# Mutating a minibinder against a DUF1311 protein

The starting design is a 64-residue minibinder that lays its first helix against a largely helical site on a DUF1311 domain-containing protein from Aurantimonadaceae. All structures and binding effects here are computed rather than measured.

Target sequence: MQRHLLILSSLAVLAQPASAQSSDAEADLATIRTCLSDQADDPRSCIGTVANPCQDAPGGASTIGIDTCLGRETAAWDTLLNKSYKIAVASAETMDKRLASDGIYEPGVAAALVKAQRAWIAYRDAECDRRYELFKEGTIRTNIASDCVLELTARRAIEFRGEE

Starting binder sequence: MKIDDIKNEEVYKKIFRAYRKVPREIEAPALIIKLKRRGNLIRAFYYLNPEAKEPVAILDLIDD

Here is the predicted structure of the unmutated complex.
């Protein structure tokens, strides 16, 4: 007689429901990656591919709704940017080791890349603040700033992707 | 008229989406949006900078 400790069947059922679901973030990444694959000659055309349908949904046309939708796509491009940046840093560190073994004094490829990325972040934040100030008279200023962050983040992600 | 005077969210969305779509052939950092209303008609003018004499785009909308 089995001990009927095979209540494990209930546990197996519980394990399966969790494995099938994706987060909105993973779906957004997949949407952008598919667009970039399909639009290899014009990757900037992929900017808006998450935000535009989001804004067309109920509540998405308000100032707050538009801002939320822009932020959602920005988060996806930021994830892509950070993944490509980590790969570029690792590649730059490898190059520094090769240059050092070739006798180059204090190679700085990785340090220069890190410095360039920090300067780019500072530029993005300053430029988007500048655009916010241009529209200060109206609540549209928040959508303008969020669109600026989306555009600049997406364009930077595309740049790093094109570095191999 | 001011952009905040627009209460129709679909009209607002179209004005904002045109800002995002206006070509930036010289890669200007921002657009200026000016609006004129005549009854139910809104005309949006998009400029590359505050000193620009000519708009780079004009959008006509019905706000009912």
């Amino acid at each position: 007689m089995q001990r009927h400790l095979l209540i494990l069947s209930s546990l197996a059922v519980l394990a399966q429901p969790a494995s099938a679901q994706s987060s909105d973030a993973e779906a957004d990444l997949a949407t952008i990656r598919t667009c970039l694959s399909d639009q290899a000659d014009d990757p900037r055309s992929c900017i808006g591919t998450v935000a535009n349908p989001c804004q067309d949904a109920p509540g998405g046309a308000s100032t707050i709704g538009i801002d939320t939708c822009l932020g959602r796509e920005t988060a996806a491009w930021d994830t892509l940017l950070n993944k490509s940046y980590k790969i570029a840093v690792a590649s730059a560190e490898t190059m520094d080791k090769r240059l050092a073994s070739d006798g180059i004094y204090e190679p700085g490829v990785a340090a220069a890349l890190v410095k360039a990325q920090r300067a780019w972040i500072a530029y993005r934040d300053a430029e988007c603040d500048r655009r916010y100030e241009l529209f200060k008279e109206g609540t549209i200023r928040t959508n303008i700033a969020s669109d600026c962050v989306l555009e600049l983040t997406a364009r930077r992600a595309i740049e790093f992707r094109g570095e191999e | 008229m001011k952009i905040d005077d627009i209460k129709n969210e679909e009209v607002y969305k179209k004005i904002f989406r045109a800002y995002r779509k206006v070509p930036r052939e010289i890669e200007a950092p921002a657009l200026i949006i000016k609006l004129k209303r005549r009854g139910n008609l809104i005309r949006a003018f998009y400029y590359l900078n505050p000193e620009a004499k000519e708009p780079v785009a004009i959008l006509d909308l019905i706000d009912d």

Along the binder's helix, Tyr12, Phe16 and Tyr19 cover a hydrophobic patch formed by target Ile66, Leu70, Ile140 and Ile144. Binder Lys13 and Arg17 pair with target Asp56, while binder Arg20 and Arg24 pair with target Asp147 and Glu151, respectively. Loops and a strand add contacts at the edges.

## Trial 1: Asp4Ser/Phe16Leu

Binder Asp4, in a loop, touches target Gly138 and hydrogen-bonds to Thr139, while the helical Phe16 rests on target Ile66, Leu70, Asn143 and Asp147. The variant is predicted to be about as good a binder as the running best, which remains the starting design. Ser4 bonds to target Glu137 instead, and Leu16 meets target Ile66, Ile140 and Asn143. Leucine may preserve enough hydrophobic contact, though neither mutation is tested alone.

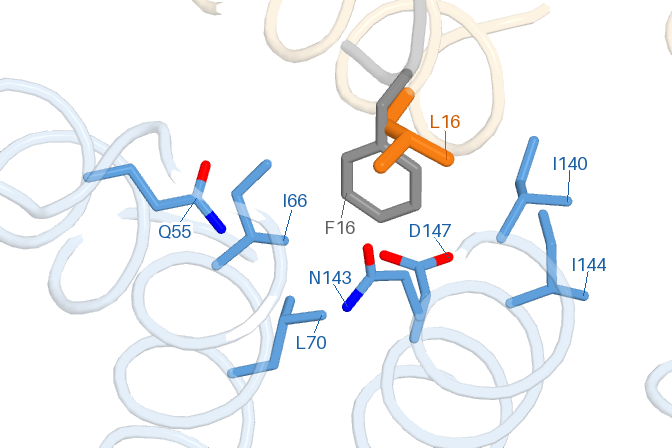
Phe16Leu near target Ile66, Leu70 and Asn143, with the old side chain gray, the new one orange and target residues blue. Here and below, any dashes link polar atoms that lie close in one sampled model; the text goes by what most predictions agree on, which may be fewer bonds.

## Trial 2: Arg20Leu

Arg20, on the binder's helix, hydrogen-bonds to target Asn52 and forms a salt bridge with Asp147. With Arg20Leu in place, predicted binding is about the same, and the running best is unchanged. Leu20 lies against target Asp147 without either polar bond, which suggests that those bonds bring little net benefit.

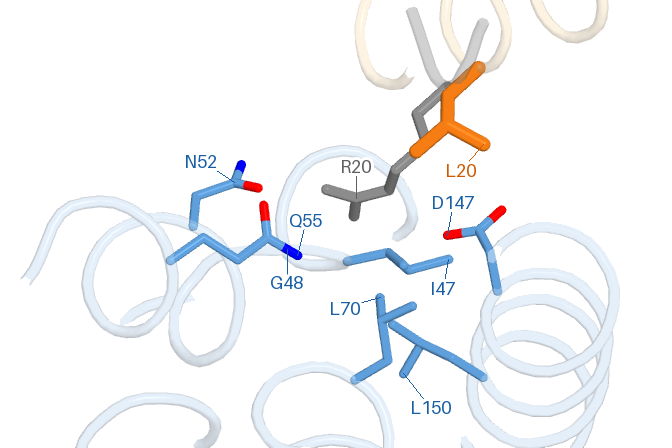
Arg20Leu near target Asn52, Leu70 and Asp147.

## Trial 3: Ile33Ser

Ile33, on the binder's first strand, leans on target Phe135. Where Ile33Ser is made, modelled affinity is roughly preserved, and the mutation is not carried forward. Ser33 has no lasting contact with the target, so this peripheral packing appears dispensable.

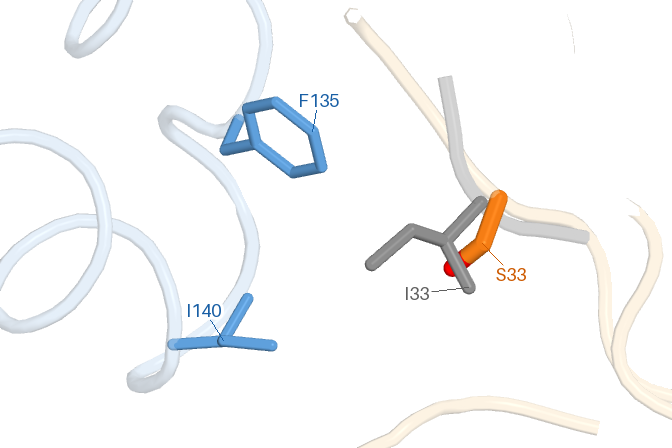
Ile33Ser near target Phe135 and Ile140.

## Trial 4: Glu10Gly/Tyr12Met

In the binder's helix, Glu10 grazes target Ala61, while Tyr12 sits on target Ile66 and Ile140 and hydrogen-bonds to Asn143. The variant is predicted to be a far worse binder than the running best. It cannot be placed reliably on the target, so its contacts are unknown. Glycine may destabilize the helix, and methionine lacks tyrosine's ring and hydroxyl; either could be responsible.

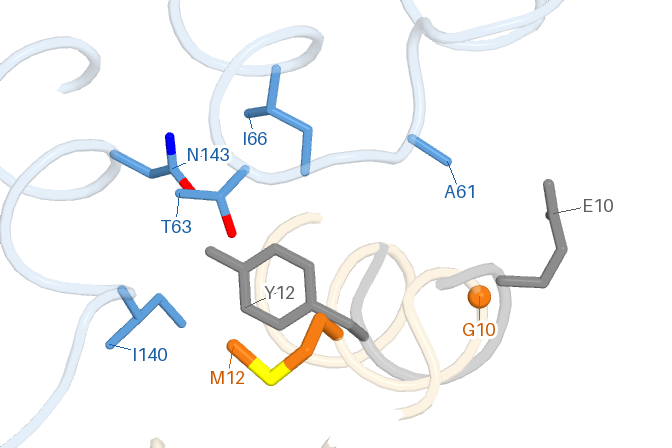
Glu10Gly/Tyr12Met with target Ala61, Ile66, Ile140 and Asn143.

## Trial 5: Pro23Lys

Pro23, late in the binder's helix, makes no persistent target contact. With Pro23Lys in place, predicted binding is far stronger, and this variant becomes the running best. Lys23 forms salt bridges with target Asp147 and Glu151, despite the like charge of nearby Arg131. Pairing with this acidic patch probably drives the gain, and removing proline may also steady the helix.

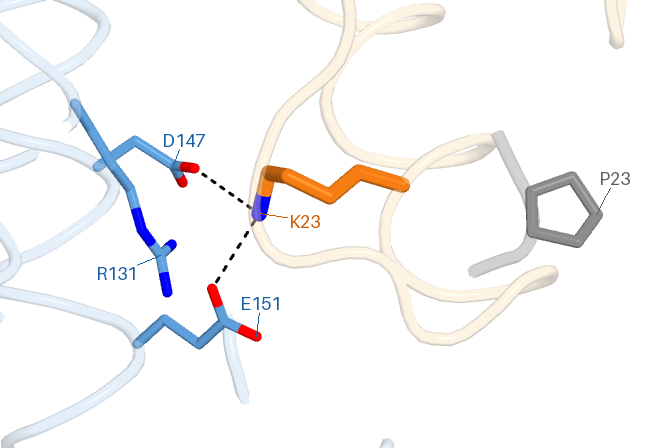
Pro23Lys near target Arg131, Asp147 and Glu151, with the old binder laid onto the new pose.

## Trial 6: Ile32Thr

Ile32, on the binder's first strand, does not consistently reach the target. Where Ile32Thr is made, computed affinity climbs, and Thr32 joins Lys23 in the running best. Threonine makes no regular contact either, and binder Phe16 loses touch with target Leu70. The contacts do not explain the gain.

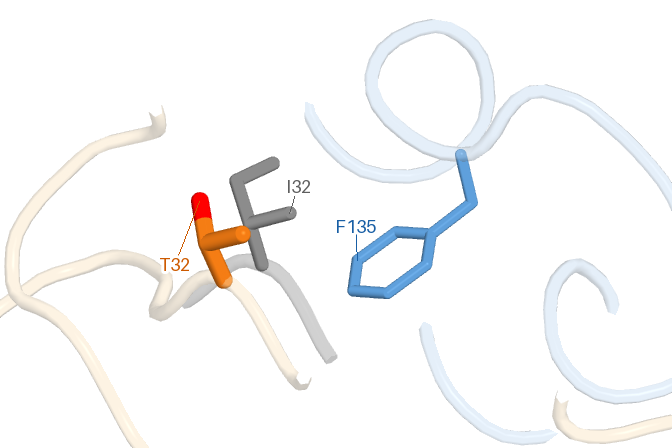
Ile32Thr with target Phe135.

## Trial 7: Glu9Trp

Glu9, early in the binder's helix, lies against target loop residues Ala61 and Ser62. The Glu9Trp variant is expected to bind less well than the running best and is set aside. Trp9 keeps those contacts and adds target Thr63. A bulky ring may suit this small, partly polar surface poorly, even though it touches more of it.

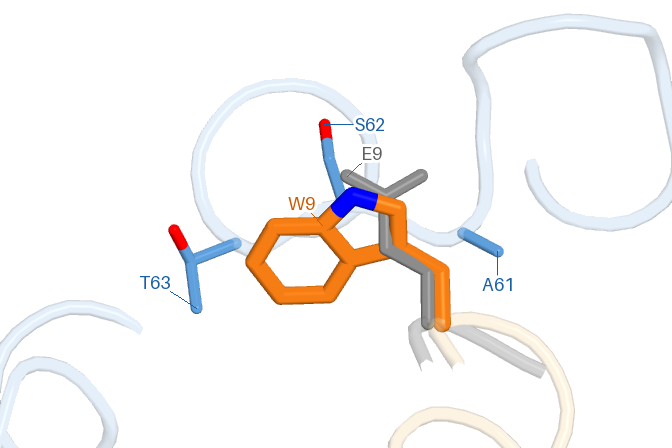
Glu9Trp near target Ala61, Ser62 and Thr63.

## Trial 8: Glu27Asp

Binder Glu27, in a loop, forms salt bridges with target Arg44 and Arg155. With Glu27Asp in place, modelled binding is about the same, and the running best keeps glutamate. Asp27 reaches the same arginines, so the loop seems able to accommodate a shorter acid.

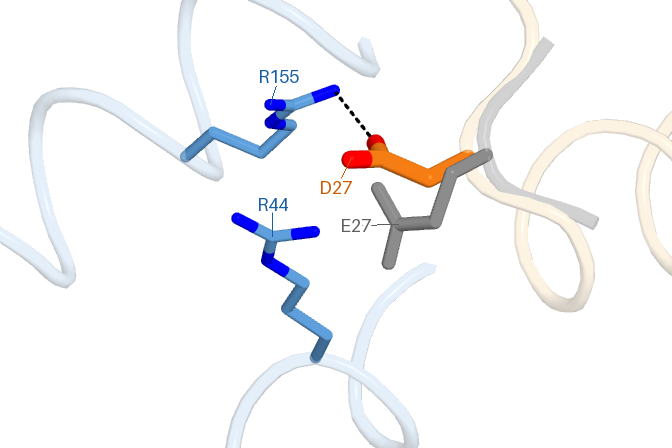
Glu27Asp near target Arg44 and Arg155.

## Trial 9: Tyr19Glu

Tyr19, on the binder's helix, rests against target Phe135 and Ile144. Where Tyr19Glu is made, predicted affinity falls far below that of the running best. No dependable bound arrangement emerges. The likely cause is that a carboxylate is costly to bury against nonpolar side chains and cannot replace the ring's broad surface.

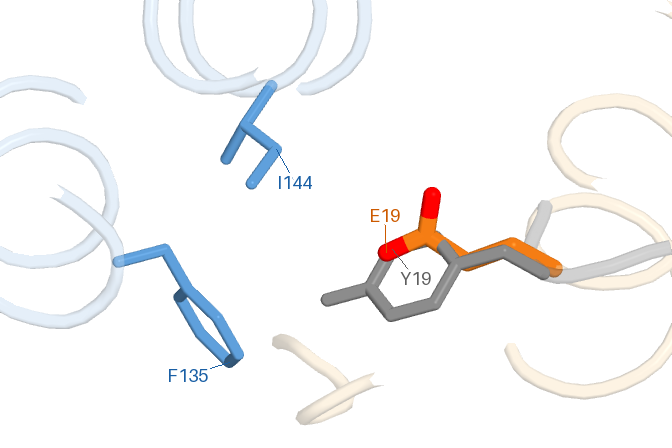
Tyr19Glu with target Phe135 and Ile144.

## Trial 10: Tyr12Leu

Binder Tyr12 now contacts target Thr63, Ile66 and Ile140 and hydrogen-bonds to Asn143. The Tyr12Leu variant is predicted to be a far worse binder than the running best. Leu12 only brushes target Ala61, Thr63 and Ile66. Hydrophobicity alone appears insufficient here, since leucine neither reaches target Ile140 nor bonds to Asn143.

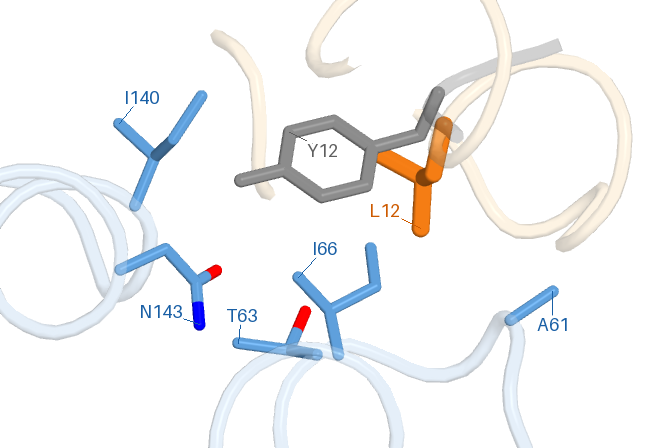
Tyr12Leu near target Thr63, Ile66, Ile140 and Asn143.

## Trial 11: Lys2Met/Asp4Leu

In the binder's opening loop, Lys2 skims target Glu137 and Asp4 touches target Gly138. With Lys2Met/Asp4Leu in place, computed binding is weaker than for the running best. Both new side chains lie against target Glu137, and Leu4 adds a backbone hydrogen bond to it. Crowding an acid with nonpolar groups may be unfavorable, but the two mutations' effects cannot be separated.

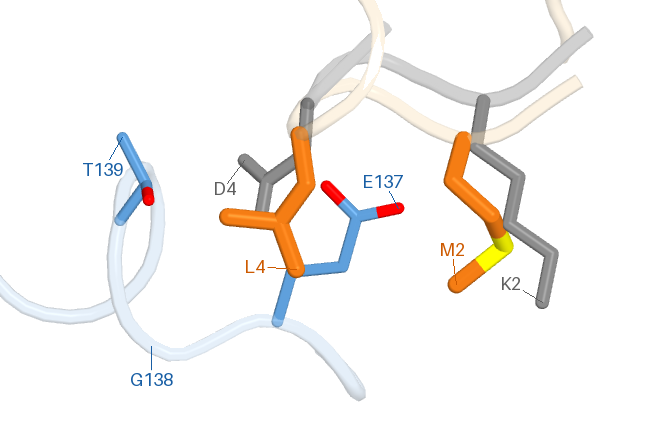
Lys2Met/Asp4Leu near target Glu137, Gly138 and Thr139.

## Trial 12: Lys23His

In the running best, binder Lys23 forms a salt bridge with target Asp147, close to Arg131. Where Lys23His is made, modelled affinity drops steeply, so lysine stays. His23 hydrogen-bonds to target Arg131 but lacks the salt bridge. Since both proline and the mostly neutral histidine fare poorly, lysine's advantage probably comes from its charge and reach.

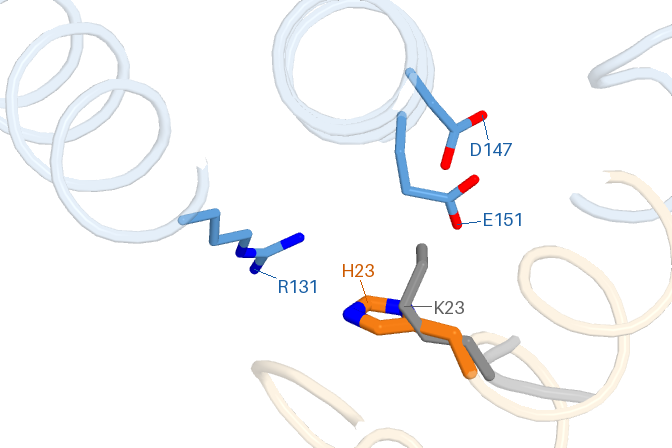
Lys23His near target Arg131, Asp147 and Glu151.

## Trial 13: Phe16Tyr

Binder Phe16 nestles among target Ile66, Ile140, Asn143, Ile144 and Asp147. The Phe16Tyr variant is predicted to be a worse binder than the running best. Tyr16 hydrogen-bonds to target Asp147 but leaves Ile140 and Ile144, and binder Arg20 loses its salt bridge. Accommodating the hydroxyl may pull the ring off the hydrophobic patch.

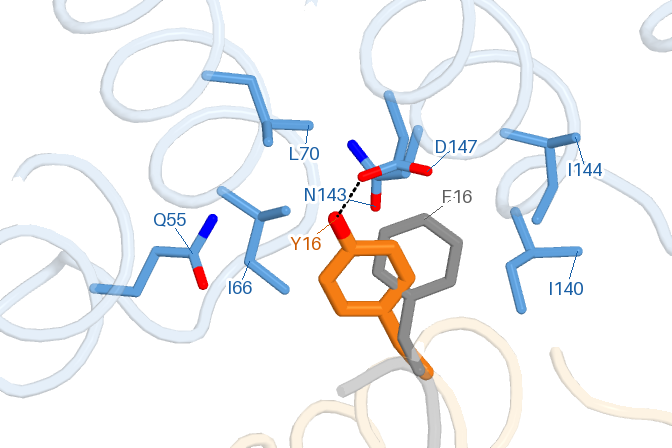
Phe16Tyr near target Ile66, Ile140, Ile144 and Asp147.

## Trial 14: Arg20Gln/Ala30Val

Binder Arg20 bonds to target Asn52 and Asp147, while binder Ala30, in a loop, just reaches target Leu134. With Arg20Gln/Ala30Val in place, predicted binding is stronger, and both mutations enter the running best. Gln20 hydrogen-bonds to target Asp147, Val30 settles against target Arg131 and Leu134, and binder Phe16 regains target Leu70. Added packing or less crowding of positive charge beside binder Lys23 could help, but neither mutation can be credited alone.

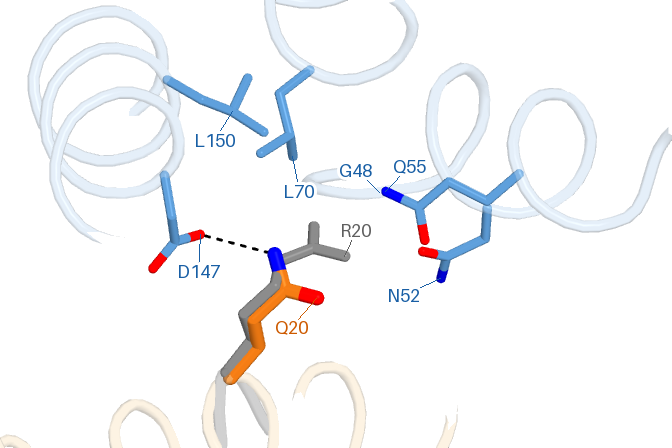
Arg20Gln near target Asn52, Leu70 and Asp147.

## Trial 15: Pro29Ser/Val30Ser

In the same binder loop, Pro29 makes a backbone hydrogen bond to target Arg131, and Val30 contacts target Arg131 and Leu134. Where Pro29Ser/Val30Ser is made, expected affinity is roughly preserved, and the running best stands. Ser29 keeps the backbone bond and adds a hydrogen bond to target Arg130, while Ser30 only grazes target Leu134 and Phe135. The new bond may offset lost packing, or that packing may matter little.

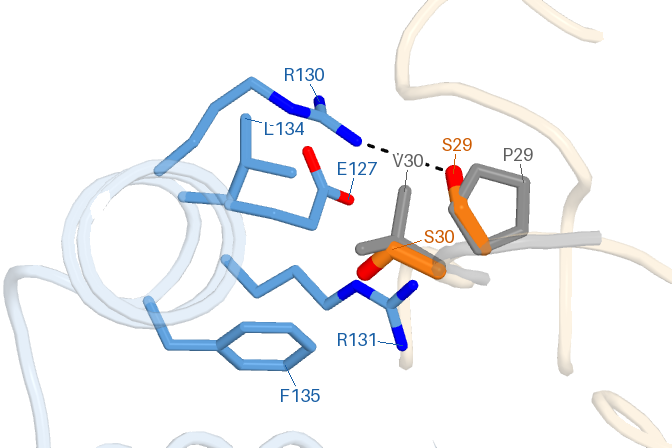
Pro29Ser/Val30Ser near target Arg130, Arg131, Leu134 and Phe135.

## Trial 16: Tyr12Glu

Binder Tyr12 still covers target Ile66 and Ile140 and hydrogen-bonds to Asn143. The Tyr12Glu variant is predicted to bind far more weakly than the running best. Glu12 makes only glancing contact with target Thr63 and Thr139. As with leucine, losing the ring's packing and its hydrogen bond is the likely cause.

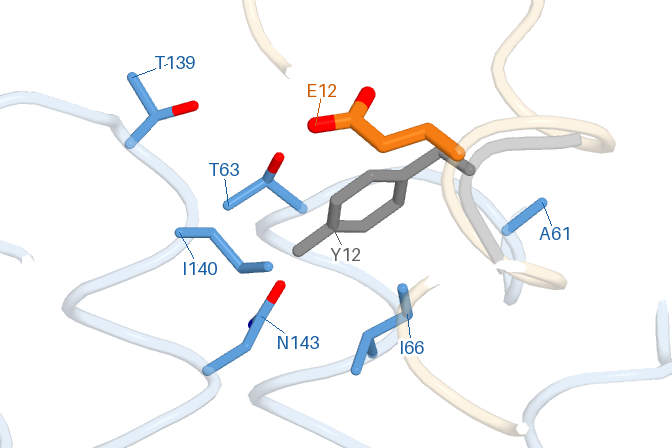
Tyr12Glu near target Thr63, Ile66, Thr139, Ile140 and Asn143.

## The final design: Arg20Gln/Pro23Lys/Ala30Val/Ile32Thr

The best design overall comes from trial 14. Its interface is modelled with confidence, and it is predicted to bind far better than the starting design.

Final binder sequence: MKIDDIKNEEVYKKIFRAYQKVKREIEAPVLTIKLKRRGNLIRAFYYLNPEAKEPVAILDLIDD

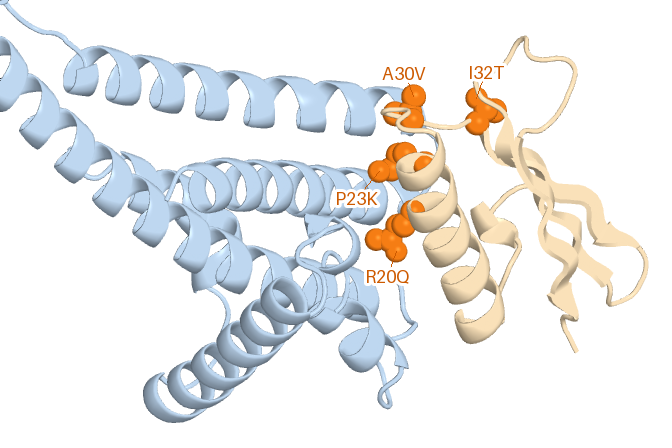
The whole final complex, with the target pale blue, the binder pale orange and side chains that differ from the start as orange spheres.

## What this target wants from a binder

The predictions favor a helix that presents Tyr12, Phe16 and Tyr19 to the target's hydrophobic patch. Binder position 12 prefers tyrosine, which combines packing with a hydrogen bond to target Asn143. Position 16 suits a nonpolar side chain, with leucine tolerated in a double mutant, and position 19 favors its ring over an acid. At position 23, lysine paired with the target's Asp147 and Glu151 gives the largest predicted gain.

Binder position 20 need not be charged, position 27 accepts either acid, and position 33 tolerates serine. Threonine is favored at 32 for unclear reasons, as are Gln20 and Val30 together. The predictions argue against leucine at 12, glutamate at 12 or 19, tyrosine at 16, histidine at 23, tryptophan at 9, and nonpolar replacements at 2 and 4 together.